Student: The target is small ribosomal subunit protein bS6, from an unclassified Candidatus Omnitrophota bacterium.

Target sequence: MRNYEGTFIINADLSTEITKGVVTQIQELITKNGGRVDRIQEWGKKRLAYKINKRQEGNYVIMNFQMESSQSKKLDQGLKLNDNLMRFLLVNKDAL

Starting minibinder: PREPTPEERAELIKYLEEFAALLAEAKANGQLSDGSLRLTQAQVERGAEIMRRFAEVEARVAGGPPPTDPASHAIMVLINLDLPPALIKKYRQ

Here is the predicted structure of the unmutated complex.
């Protein structure tokens, strides 16, 4: 198990209910891949420094979770399938 | 907003090239794949510092204060992988 920090940028045009659904989907995908979510921080809507998919805003969610590093590619593949997730960054906090 | 001076352009390009080198390093290590970025904490901290300094130069050119959340700003740039080449081209004119 390794400590990960994920930064997830969710489409800012979504309702609060749909946004919460996306957050839940990310958590479920992490647990499906044998991970455990330790903390979720919702930073809210922020202006992007540069446009992503012609948008200037995104909803930022930060998750701290644990997962086997062998599963990170599978998690990555699953996250790419979520059309409401504009971009994401996975950081292995334990890697050099 | 004004045009950056030649010295400011050189500064902006320098930081963008440092950031591009970080991304090339990650790519050579197999850390980038099809729209995803799997960085170490050290790489994130290095990238955030580079882009913090870049944002300070951008703020000077714009005549405004630097971003109030420079770490968040740097993270946003890190996840926009297509931007460093485009910005370098812009500032070299």

How does this design sit on the target?

Tutor: The structures and outcomes we discuss are all computed, not measured. The binder lays a strand, S36 to T40, alongside a target strand, making backbone hydrogen bonds to target L90 and N92. Its second and third helices cover neighbouring side chains, including target T7, I9, L89 and V91, while its fourth reaches a target loop at Y50.

Student: What does the substitution D69T do to the binder?

Tutor: The variant ranks lower, so the start remains our working design. D69 sits in a loop with no steady target contact, yet with threonine the binder cannot be placed reliably. The contacts don't explain why.

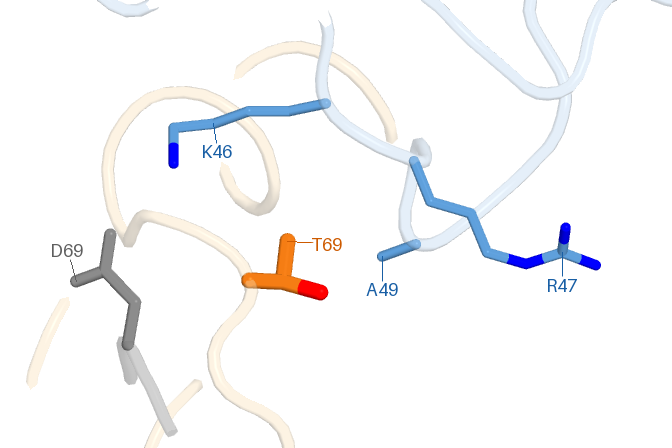
D69T is overlaid on the earlier pose near target K46, R47 and A49, with the old side chain gray, the new one orange and target residues blue. Only one of the repeated predictions is pictured each time, with dashes for its possible hydrogen bonds; the text follows the consensus of the predictions, so the two can differ.

Student: What about L37M, in the strand?

Tutor: It is a better predicted binder and becomes the working design. Methionine keeps leucine's packing against target L89 and its backbone bond to L90. Both M37 and binder G35 gain backbone bonds to target F88, so longer strand pairing may outweigh a lost contact with target L96.

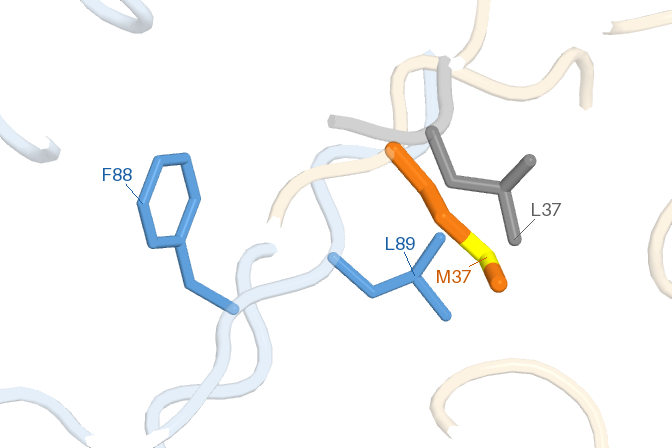
L37M is shown with target F88 and L89.

Student: And V44L, in the second helix?

Tutor: This ranks higher and is carried forward. Either side chain rests on target V91, and the differences lie elsewhere. Binder F54 gains target I52 and binder L78 gains target T7 and I9, while binder M76 and I79 lose contacts. The benefit may come from how the helices settle.

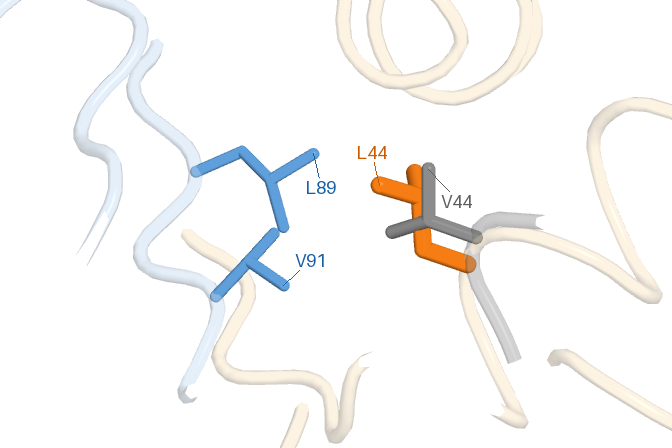
V44L appears beside target L89 and V91.

Student: How do R38K and L39M fare together?

Tutor: They rank far lower, with no dependable pose. Binder R38 had formed a salt bridge with target D76 and lain against S72, K73 and L90, while binder L39 covered target L89. Lysine keeps the charge but lacks arginine's broad, flat tip. That could matter, though the pair doesn't isolate it.

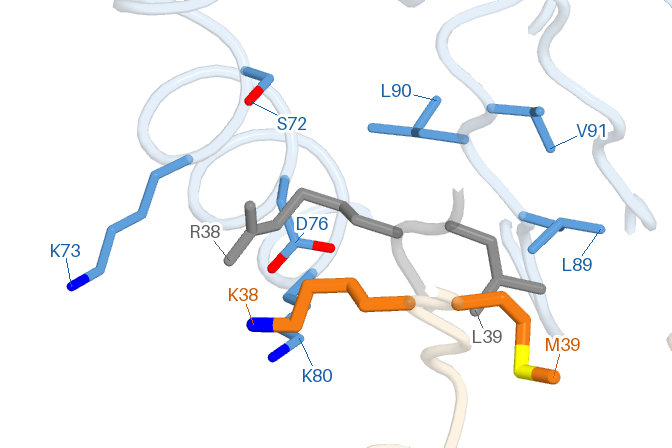
R38K and L39M are shown among target S72, K73, D76, L89 and L90.

Student: What happens with Q41H and M51I?

Tutor: That variant is a poorer predicted binder. Histidine preserves the backbone bonds to target N92 and A95, but isoleucine loses methionine's contact with target I52. The pose shifts, and the contacts gained with V44L disappear. Either second-helix substitution could be responsible.

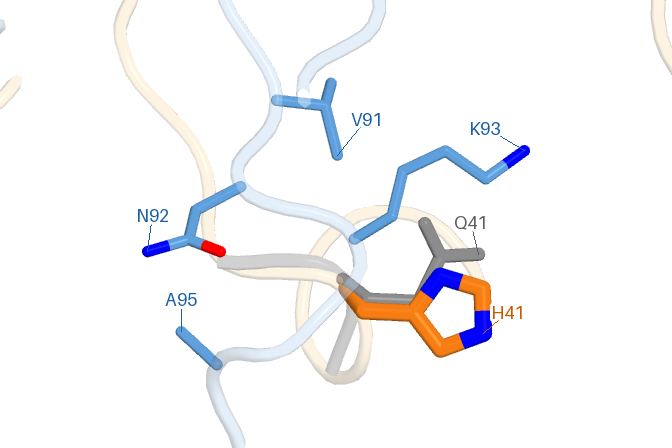
Q41H is drawn with target V91, N92, K93 and A95.

Student: And N80L, in the third helix?

Tutor: It ranks lower. Leucine cannot make asparagine's hydrogen bond to target N53 and leans on target Y50 instead. Binder L78 also loses its hold on target R87, and binder F54 on target I52, which may cost more than the new contacts at target Y50 return.

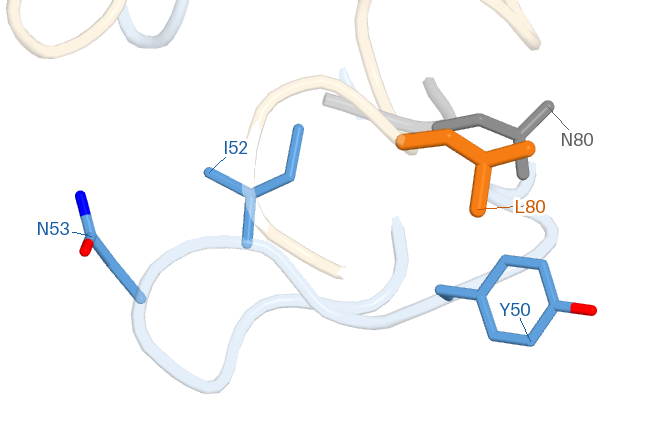
N80L appears near target Y50, I52 and N53.

Student: What does A74R do in that helix?

Tutor: The ranking is about the same, so it isn't kept. Alanine only grazes target E5, T7 and L89, whereas arginine reaches E5 to form a salt bridge. Binder L83 loses target I52, possibly offsetting the charge pairing.

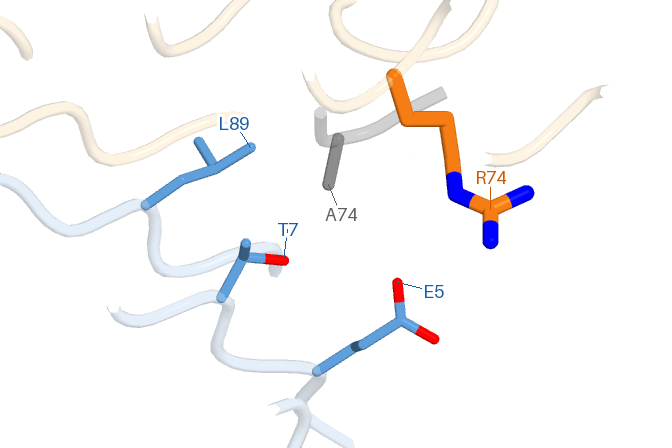
A74R is shown with target E5, T7 and L89.

Student: Suppose M37L, L44A and A74R come together.

Tutor: The result is a better predicted binder, and all three enter the working design. The restored L37 keeps backbone bonds to target F88 and L90, so those don't require methionine. A44 still touches target V91, and R74 pairs with target E5. Since A74R alone changed little and the other positions keep their partners, the contacts don't reveal the source of the gain.

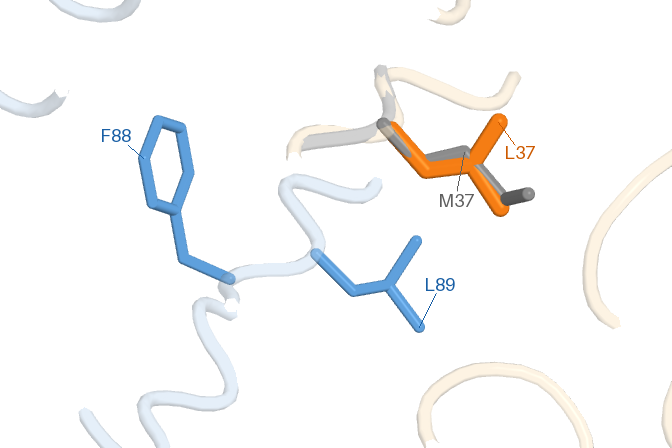
M37L is drawn beside target F88 and L89.

Student: What about E58L, I75F and L78T?

Tutor: This variant ranks far lower and has no reliable placement. Binder E58 only brushed target Y50, but binder I75 sat against target W43, L48 and Y60, and binder L78 against target T7, I9 and R87 through L89. A bulkier ring at 75 or a small polar group at 78 plausibly disrupts this largely hydrophobic fit.

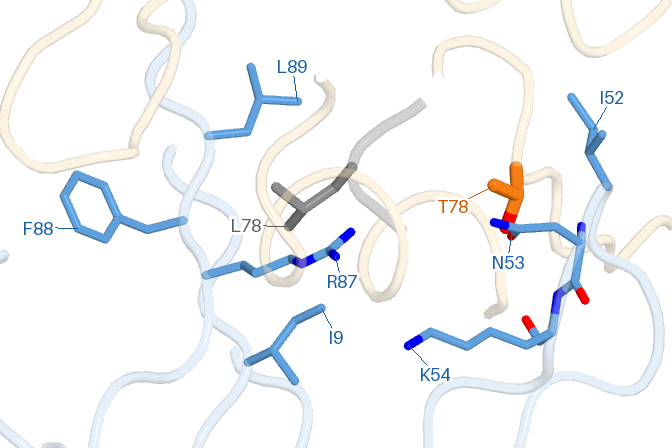
L78T is overlaid on the earlier pose near target I9, R87, F88 and L89.

Student: And L87V, in the binder's fourth helix?

Tutor: It ranks about level and is left out. Valine touches target I52 as leucine does, so the shorter hydrophobic side chain seems sufficient.

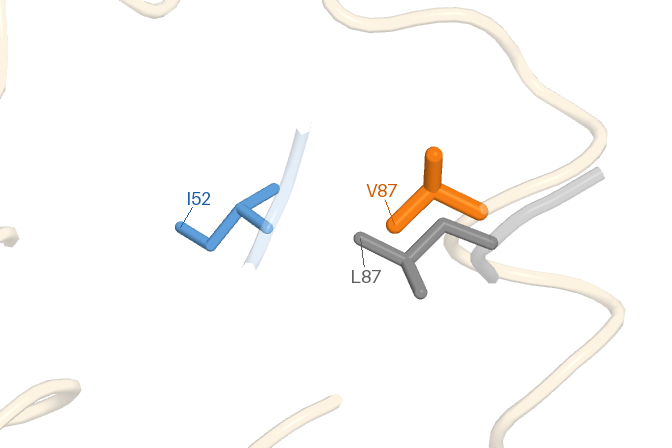
L87V appears with target I52.

Student: How does F54P fare?

Tutor: It makes a poorer predicted binder. Phenylalanine's packing against target I52 is gone, and proline finds no steady partner. Lacking a backbone amide hydrogen, proline may also distort the second helix.

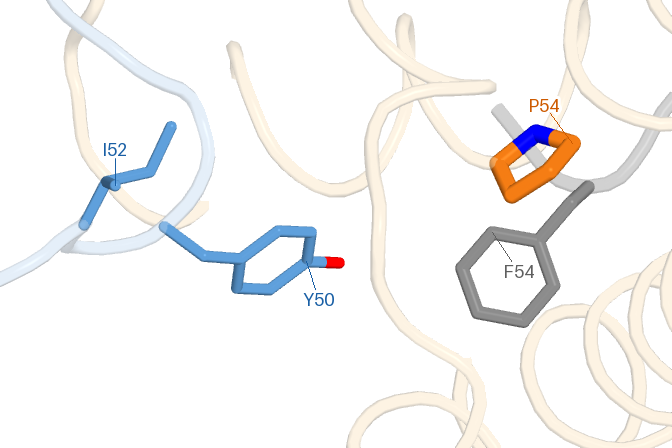
F54P is shown near target Y50 and I52.

Student: What of T40I with L87Y?

Tutor: The pair ranks far lower, and its pose is uncertain. Binder T40 had touched target A95 and L96 and hydrogen-bonded to the L96 backbone, which isoleucine's side chain cannot do. Tyrosine might also crowd target I52, where binder L87 rested. The two effects can't be separated.

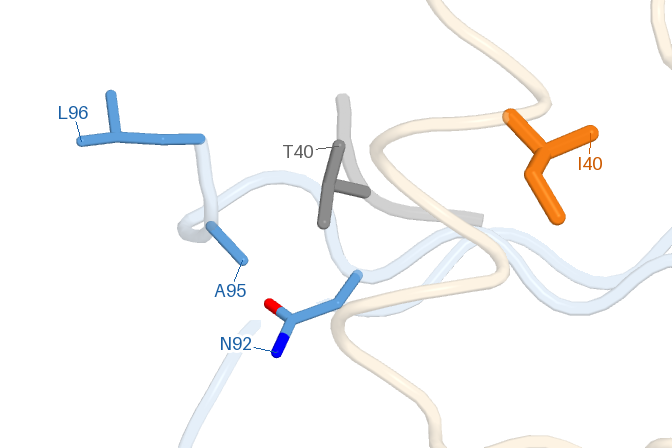
T40I is overlaid on the earlier pose beside target N92, A95 and L96.

Student: And L39F with A42R?

Tutor: The ranking hardly moves, and neither is adopted. F39 retains the packing on target L89 and the backbone bonds to L90 and N92, while R42 meets target L96 as alanine did. A few contacts elsewhere drop away, but both larger side chains appear tolerated.

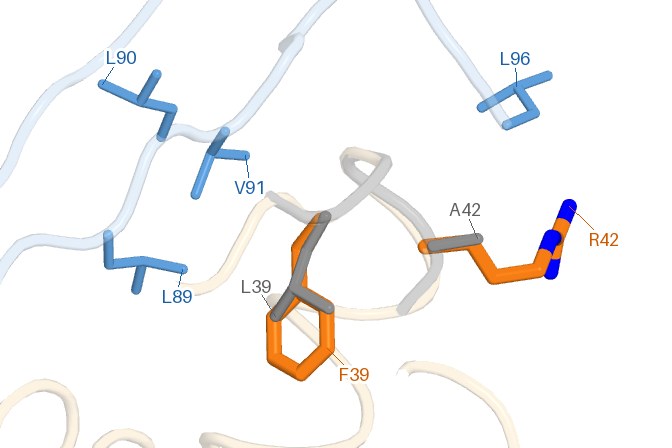
L39F and A42R are drawn with target L89, L90, V91 and L96.

Student: What does E58M do?

Tutor: It is a comparable predicted binder, so the working design stands. Glutamate scarcely reaches target Y50 here and methionine has no steady contact, suggesting that little depends on this position.

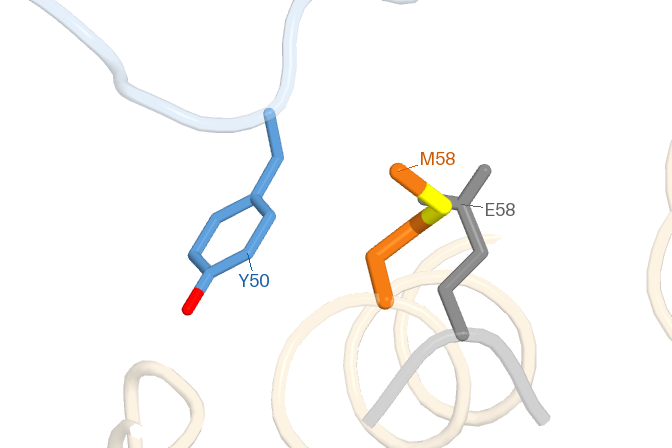
E58M appears near target Y50.

Student: How about L39M, Q41I and L78W?

Tutor: Together they rank lower. M39 and I41 keep their backbone bonds, and I41 adds packing against target V91. Tryptophan, however, retains only target L89 among L78's partners and loses the backbone bond to target R87. It may be too large for the site, though it isn't tested alone.

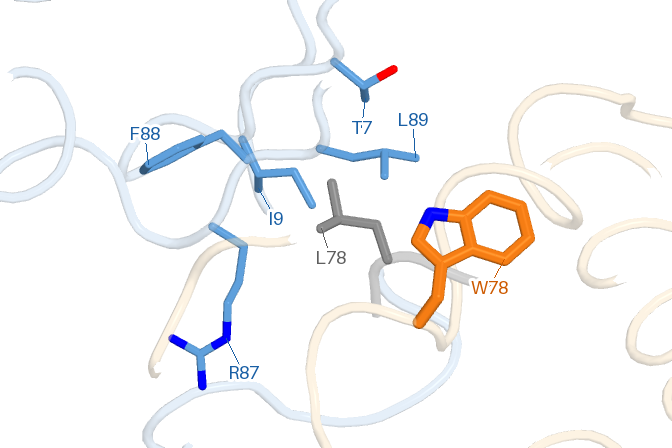
L78W is shown among target T7, I9, R87, F88 and L89.

Student: And R38T?

Tutor: That is a far poorer predicted binder. Threonine touches only target L90, giving up S72, K73 and the salt bridge to D76. The pose shifts, and backbone bonds to target F88 and A95 are lost. Arginine's reach and shape seem to anchor the strand, which also fits the variant containing R38K.

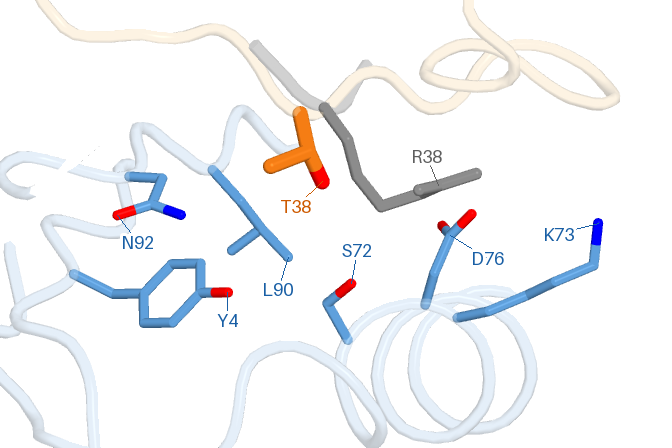
R38T is drawn with target S72, K73, D76 and L90.

Student: What happens with L22Q and N80L?

Tutor: This ranks higher, and both join the working design. Position 22, in the first helix, has no steady target contact either way. Position 80 trades packing on target I52 for a glancing touch of target R87, so the contacts offer no clear reason. N80L alone ranked lower, but in an earlier design, so we can't simply credit L22Q.

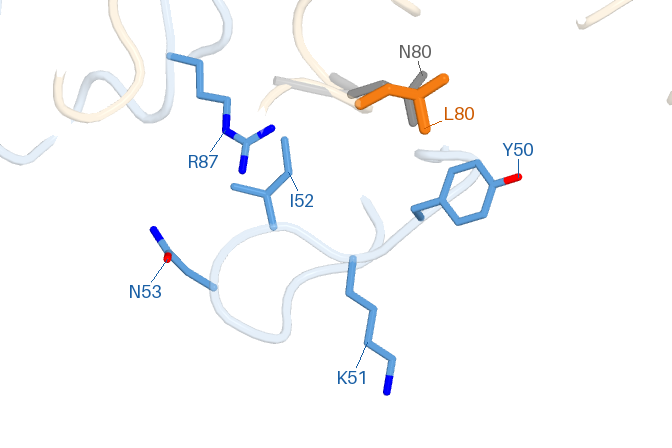
N80L appears with target Y50, I52, N53 and R87.

Student: What about D82H with L87S?

Tutor: They rank far lower. Binder D82, in a loop, had a salt bridge to target R87, which histidine only skims. Binder L78 and I79 also lose their backbone bonds to that arginine. Losing the negative charge is a likely cause, although serine at binder position 87, which has no steady target contact, might unsettle the fourth helix.

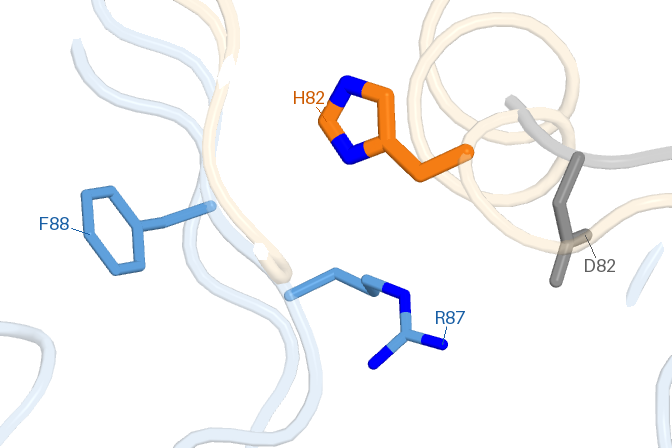
D82H is shown beside target R87 and F88.

Student: And S36K, in the strand?

Tutor: It is a poorer predicted binder. Serine hydrogen-bonds to target D76 and K80, whereas lysine merely lies against K80 and F88. Binder R38 also loses its salt bridge to target D76. A long, positive side chain probably disturbs this compact polar network.

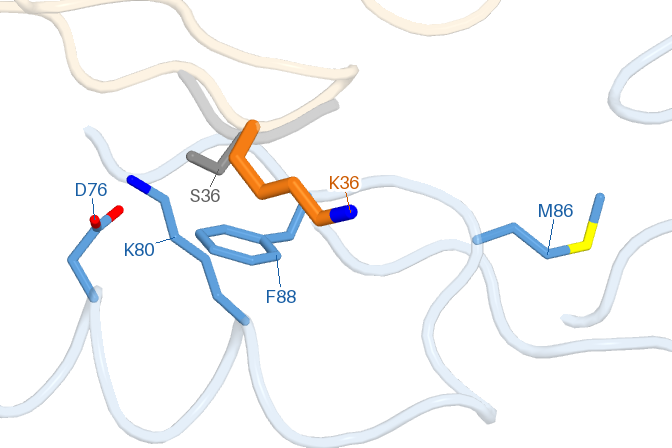
S36K is drawn with target D76, K80, M86 and F88.

Student: Which design comes out best overall?

Tutor: The working design that took up L22Q and N80L, which ranks far higher than the start and has a confidently predicted interface. It differs from the start by L22Q, V44A, A74R and N80L.

Its sequence: PREPTPEERAELIKYLEEFAAQLAEAKANGQLSDGSLRLTQAQAERGAEIMRRFAEVEARVAGGPPPTDPASHRIMVLILLDLPPALIKKYRQ

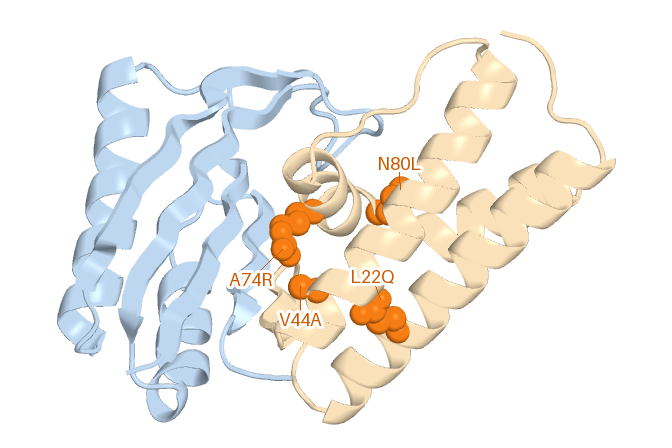
The whole final complex shows the target in pale blue and the binder in pale orange, with side chains that differ from the start as orange spheres.

Student: So what does this target want from a binder?

Tutor: The predictions favor backbone pairing from binder G35 to Q41 along target F88 to A95. Within that stretch, they prefer a small hydrogen-bonding serine at 36 and arginine at 38, both engaging target D76. Hydrophobic side chains at 37 and 39 cover target L89, with some freedom in size, as position 44 has against target V91.

Beyond the strand, they favor medium-sized aliphatic residues at binder 75 and 78, against target W43 and Y60 and the patch around I9 and L89, and an acidic residue at 82 for target R87. Binder R74 complements target E5, though it brings no clear gain alone.

They argue against threonine at 38 or 69, lysine at 36 and proline at 54. Replacing binder T40, I75, L78 or D82 also looks risky, but that evidence comes only from combined substitutions.